User: A lone arginine stands out among the many small residues at the binding site of this target, a DUF3597 domain-containing protein from Granulibacter bethesdensis. How does this 92-residue minibinder meet it?

Target: MSLFNSIVDKIVHYASNLVSGAKADPASAKPEPGETSTASSGAVSGTGSSLQSVDIGATLSRLAEQHGQGLNWQSSIVDLLKLLGLDSSLQARQTLANELNVHAGEAGSAEQNIALHQAVVQKLAAHGGKWPG

Starting binder: SNENARLLIILKGMHSNFVNDMDELQEKIDDPDSELDDIKDFLKILKHFRKQAKSKLKKLDKKDPKSKRLIKKFKKAFKRLDKLSDEVDDLN

Advisor: That arginine, R93, forms a salt bridge with D21 on the binder's first helix, which also hydrogen-bonds to target residues including N72, S76 and D79. The second helix lies against the target's L90 and its G108 to E111 stretch. All structures and outcomes here are computed predictions, with no laboratory measurement behind them.

User: True or false: D to Y at position 21 would favor binding.

Advisor: False; predicted binding is far worse. Tyrosine cannot form the salt bridge to target R93, and the mutant has no reliable placement on the target. Lost charge, added bulk or both may be responsible. The starting design remains the current lead.

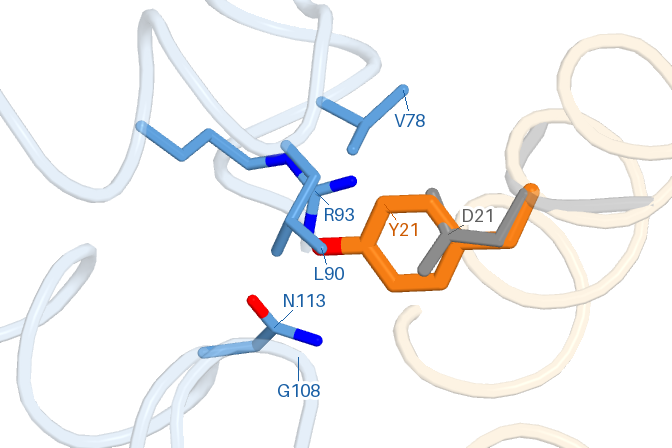
D to Y at position 21, overlaid on the earlier pose near target R93 and L90, with the old side chain gray, the new one orange and target residues blue. Here and below, any dashes link polar atoms that lie close in one sampled model; the text counts only contacts that most of the models share.

User: Does the binder bind better with K to Q at position 12?

Advisor: No, it is predicted to bind about the same. The backbone hydrogen bond from this first-helix position to target N72 gives way to faint contact with N72 and S75, so that bond seems dispensable. The mutation is not kept.

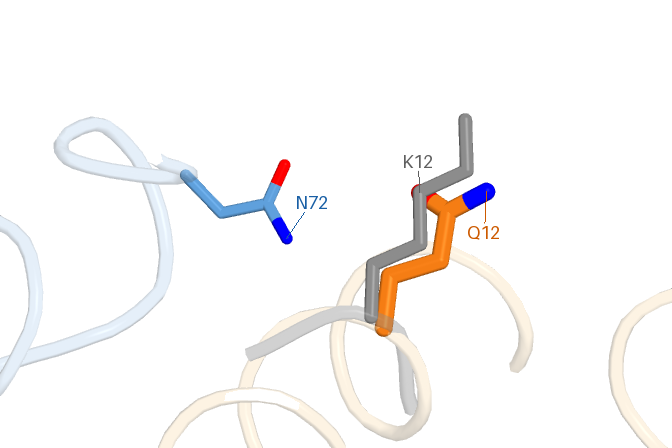
K to Q at position 12, beside target N72.

User: What happens with I to W at position 10, on the first helix?

Advisor: Predicted binding gets weaker, and the current lead stays. Isoleucine only grazes target I114, whereas tryptophan rests against it. The added contact does not explain the loss, though the large ring may be awkward to accommodate.

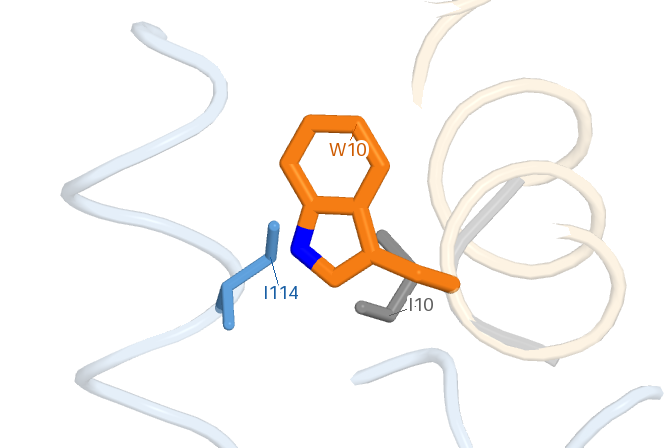
I to W at position 10, beside target I114.

User: Any binding penalty from S to K at position 16?

Advisor: Yes, a large predicted penalty. This first-helix serine hydrogen-bonds to target N72 and D79, and with lysine no convincing complex emerges. A positive charge might seem to suit D79, but the long chain probably fits poorly where serine sits. Serine stays.

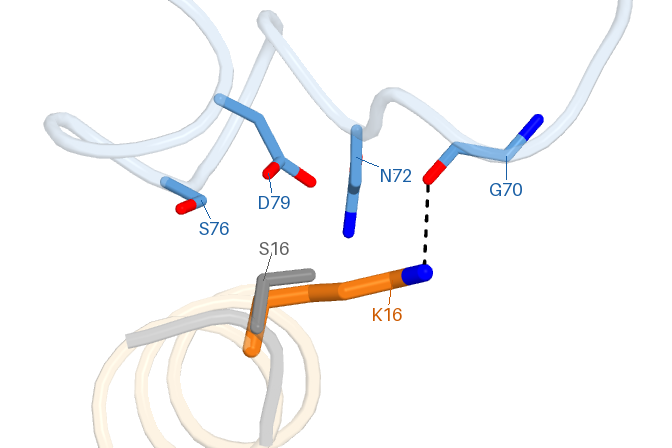
S to K at position 16, near target N72, S76 and D79.

User: Does the mutant with K to N at position 12 hold onto the target as well as the current lead?

Advisor: Yes, about as well in the prediction. Asparagine preserves the hydrogen bond to target N72, which uses the binder's backbone. As with glutamine, the side chain seems to matter little, and the current lead is unchanged.

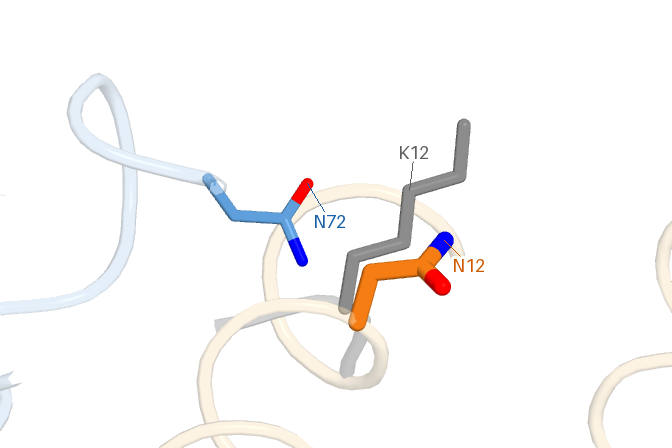
K to N at position 12, beside target N72.

User: With E to D at position 24, would the complex be more or less stable?

Advisor: Less stable, as modelled. Glutamate reaches from the first helix to lie against target S89 and hydrogen-bond to the backbone of L90. Aspartate only brushes S89. It has the same charge but is a carbon shorter, suggesting that reach matters. Glutamate stays.

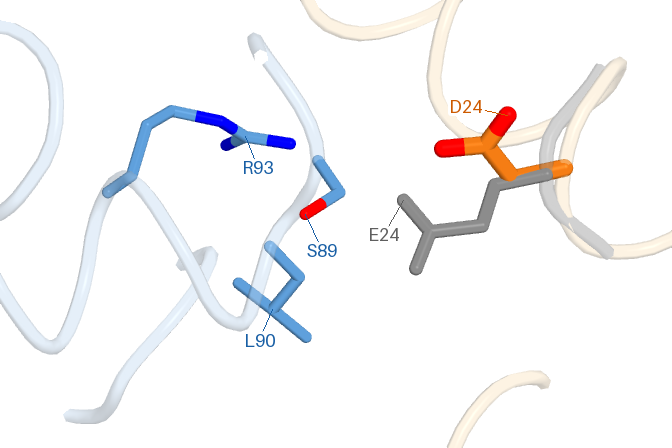
E to D at position 24, near target S89, L90 and R93.

User: True or false: combining I to N at position 9, N to L at 17, N to Y at 20 and F to N at 49 would favor binding.

Advisor: False; the set is predicted to disfavor binding and is dropped. On the first helix, N9 keeps the backbone bond to target S75 and Y20 retains contact with V78, K82 and S88, but the hydrogen bonds from position 17 to S76 and from 20 to K82 disappear. On the second, N49 adds bonds to the target backbone at G108 and A110.

Elsewhere, binder H48 and Q52 gain contacts with target E111, while Q52 loses its bond to A110 and binder E24 lets go of S89 and L90. No single mutation can be blamed.

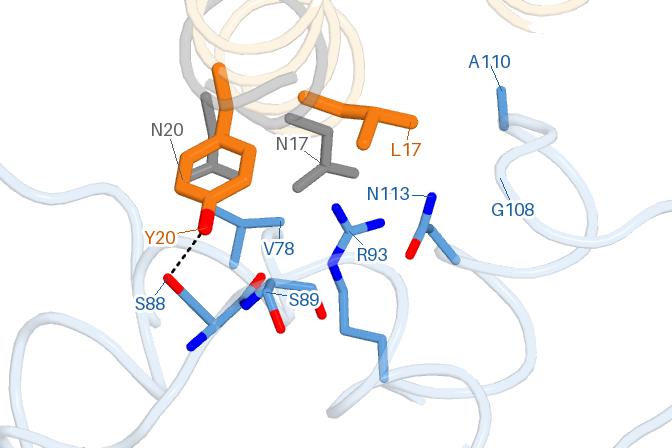
N to Y at position 20 and N to L at 17, near target V78, S88, A110 and N113.

User: Is binding better with G to H at position 13, S to N at 16, N to Y at 20 and F to I at 49?

Advisor: No, it is predicted to be far worse, with no dependable bound arrangement. In the current lead, which stays, G13 bonds through its backbone to target S75, S16 and N20 make polar contacts, and F49 covers target S109 and A110. Larger residues along the first helix may crowd the interface, but their effects cannot be separated.

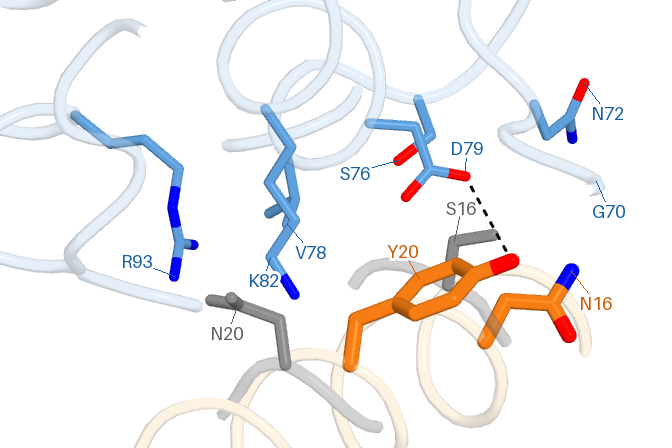
N to Y at position 20 and S to N at 16, near target N72, V78, D79 and K82.

User: What happens with G to N at position 13, M to R at 14, F to D at 42 and I to V at 45?

Advisor: Predicted binding gets much weaker, and none is kept. The mutant has no trustworthy pose. Beforehand, binder G13 meets target S75, M14 skims A110 and I114, and the second helix's F42 and I45 lean on L90 and G108, respectively. Placing charges beside nonpolar surfaces could hurt, as could replacing the tiny glycine.

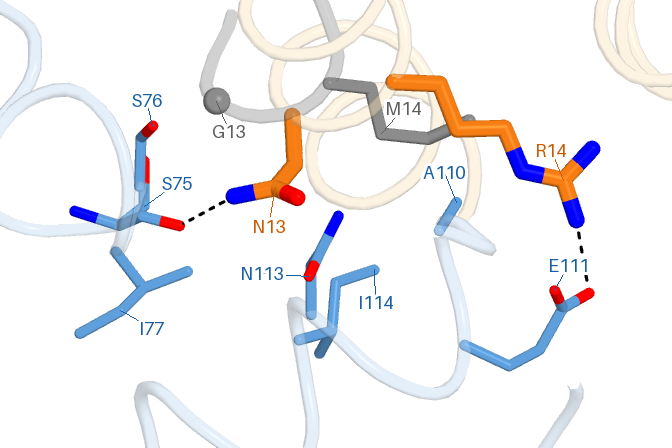
G to N at position 13 and M to R at 14, near target S75, A110 and I114.

User: Any penalty from E to R at position 24?

Advisor: Yes, a large computed penalty, so glutamate stays. Where glutamate engages target S89 and the L90 backbone, arginine leaves the binder without a credible placement. Its side chain cannot accept a backbone hydrogen bond, and nearby target R93 may repel it.

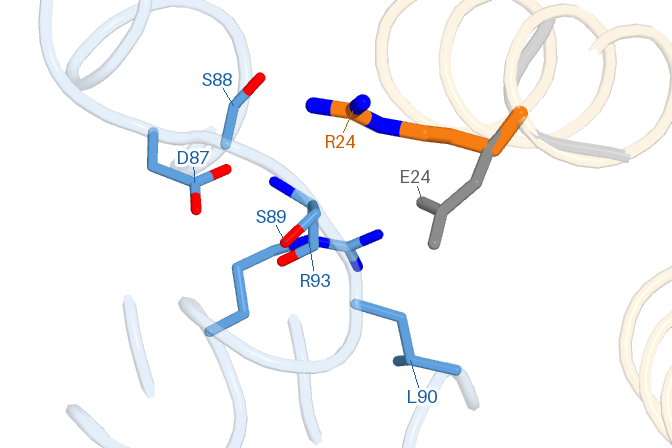
E to R at position 24, overlaid on the earlier pose near target S89, L90 and R93.

User: Does the mutant with K to R at position 56, on the second helix, hold on as well as before?

Advisor: Yes, and it is predicted to hold on better. Lysine has no consistent target contact, while arginine just reaches target I114. So light a touch hardly explains the gain. This mutant becomes the current lead.

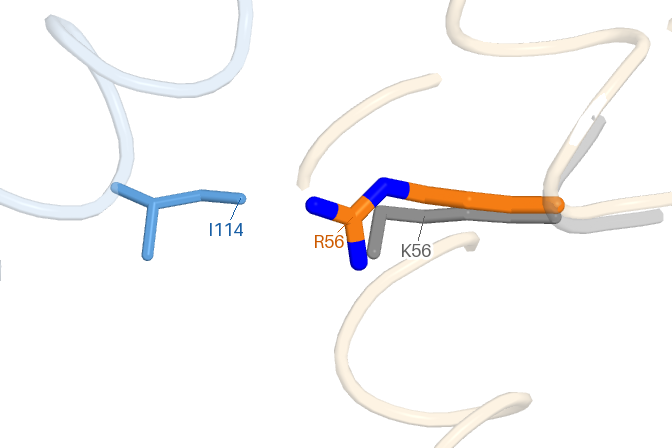
K to R at position 56, near target I114.

User: With F to W at position 42, would the complex be more or less stable?

Advisor: Less stable, by prediction. Both rings sit against target L90, so the contacts reveal no clear cause. The larger ring may simply fit less comfortably, and phenylalanine is retained.

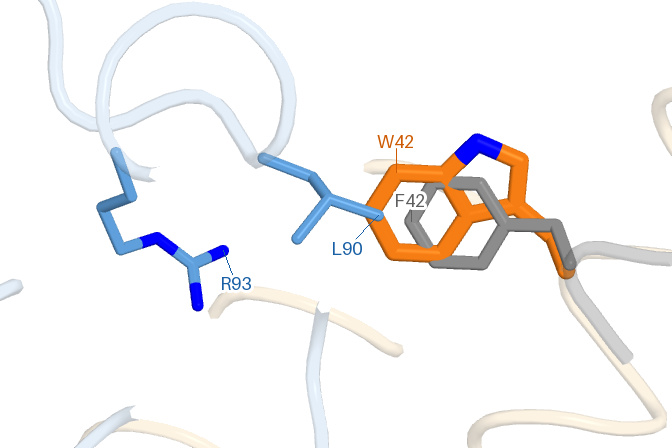
F to W at position 42, near target L90 and R93.

User: True or false: Q to E at position 52, on the second helix, would favor binding.

Advisor: True, and the predicted gain is large. Glutamine touches target A110 and hydrogen-bonds to its backbone and to E111. Glutamate nestles against S109 and A110 and bonds to the backbones of both A110 and E111. A carboxylate is a good acceptor for backbone NH groups, which plausibly outweighs the like charge on E111. The mutation joins R56 in the current lead.

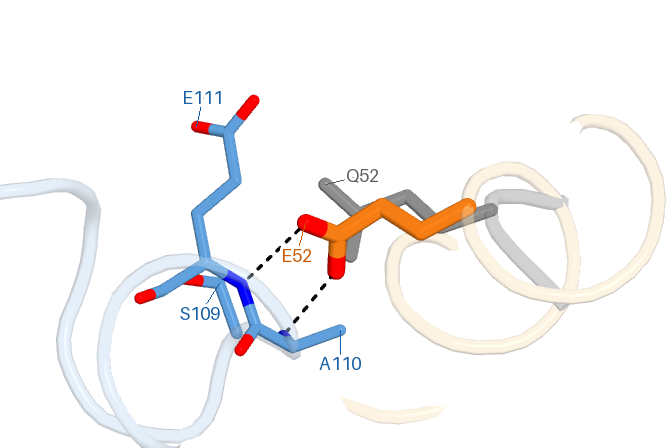
Q to E at position 52, beside target S109, A110 and E111.

User: Does the binder do better with I to M at position 9, K to Q at 12, S to D at 16 and N to E at 17?

Advisor: Yes, predicted binding is better, and all four enter the current lead. Binder M9 keeps the backbone bond to target S75 and now also lies against it, while Q12 loses its bond to target N72. Binder D16 still bonds to N72, but sits beside the like-charged D79 without the former hydrogen bond.

Binder E17 keeps the bond to target S76, adds one to N113 and trades a backbone bond at V78 for one at I77. Binder G13 loses its bond to S75, and M14 its packing with I114. The richer network at 17 may help, but no mutant isolates it.

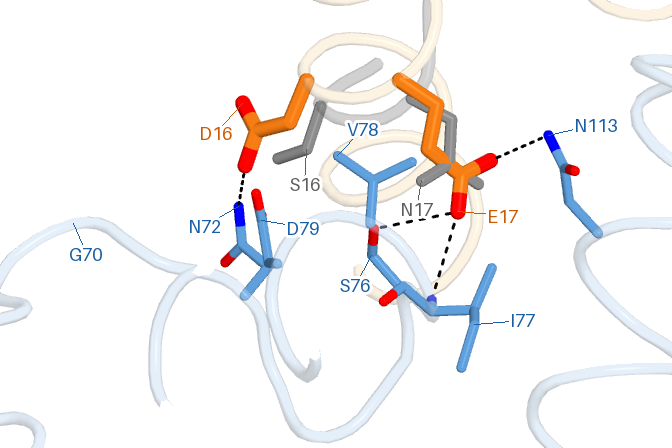
N to E at position 17 and S to D at 16, near target N72, S76, I77, D79 and N113.

User: What happens with F to N at position 49 alone?

Advisor: Predicted binding gets weaker, so phenylalanine stays. Asparagine still touches target S109 and A110 and adds backbone bonds at G108 and A110, while binder H48 and E52 gain contacts with E111. However, E52 loses its S109 contact and its bond to A110, and binder M14 leaves A110. The ring may support its neighbors' fit in a way the new bonds cannot replace.

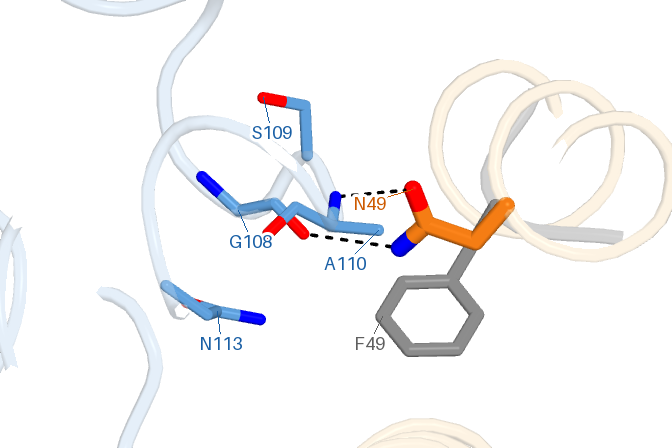
F to N at position 49, near target G108, S109 and A110.

User: Any penalty from N to A at position 20?

Advisor: None is predicted, and no bonus either. Asparagine rests on target V78 and hydrogen-bonds to K82, while alanine scarcely reaches either. Those contacts apparently add little, perhaps because water serves the lysine just as well. The current lead keeps asparagine.

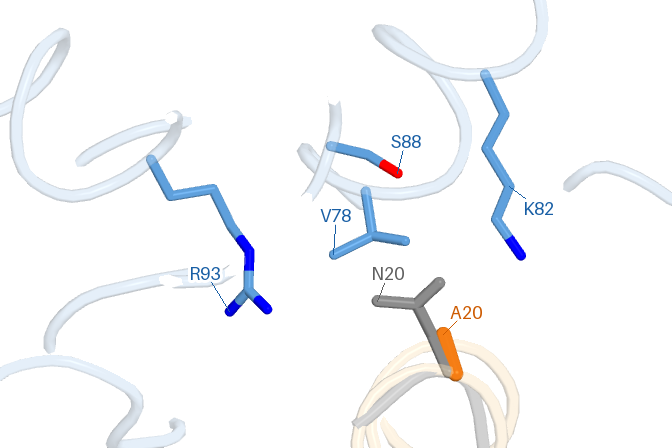
N to A at position 20, near target V78 and K82.

User: Does the binder hold on as well with D to Q at position 16, D to S at 21, E to Q at 24 and E to Q at 52?

Advisor: No, it is expected to hold on far less well, and no reliable complex is found. These acids meet target N72, R93, the L90 backbone and the backbone of A110 and E111, respectively. Neutralizing them probably weakens several anchors at once, and the change at 52 reverses an earlier gain, but each one's share is unknown. The current lead stands.

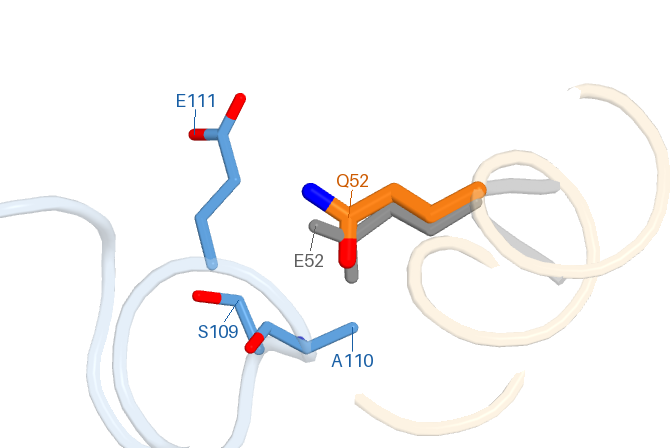
E to Q at position 52, overlaid on the earlier pose beside target S109, A110 and E111.

User: If E to R at position 24 goes into the current lead, is the complex more or less stable?

Advisor: Far less stable in the prediction, as with the starting design. Glutamate's contacts with target S89 and the L90 backbone again give way to an uncertain placement. The gains elsewhere do not seem to offset a long, positive side chain here, and the mutation is dropped.

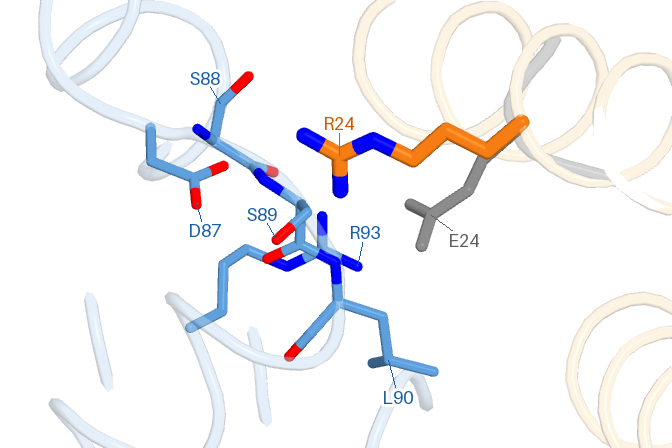
E to R at position 24, overlaid on the earlier pose near target S89, L90 and R93.

User: Which design comes out best overall?

Advisor: The current lead, which is predicted to bind far better than the start. It carries I to M at position 9, K to Q at 12, S to D at 16, N to E at 17, Q to E at 52 and K to R at 56.

Final binder: SNENARLLMILQGMHDEFVNDMDELQEKIDDPDSELDDIKDFLKILKHFRKEAKSRLKKLDKKDPKSKRLIKKFKKAFKRLDKLSDEVDDLN

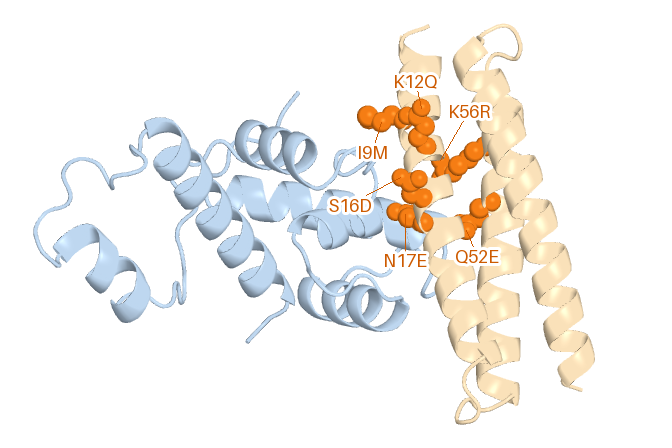
The whole final complex, with the target pale blue, the binder pale orange and side chains that differ from the start as orange spheres.

User: What does this target want from a binder?

Advisor: The predictions favor well-placed acids: binder D21 against target R93, and glutamates at 24 and 52 reaching the target backbone at L90 and at A110 and E111. They also favor phenylalanine at 42 against target L90 and at 49 over S109 and A110. Arginine at 56 helps for unclear reasons, and binder M9, Q12, D16 and E17 are supported only as a group. Position 12 tolerates glutamine or asparagine, and 20 tolerates alanine.

The predictions disfavor shortening or reversing the charge of the acid at 24, tyrosine at 21, lysine at 16, tryptophan at 10 or 42, and asparagine at 49. Keeping glycine at 13 looks prudent, although its replacements appear only alongside other mutations. Extra contacts alone do not ensure better predicted binding; the size and charge of each side chain need to suit its spot.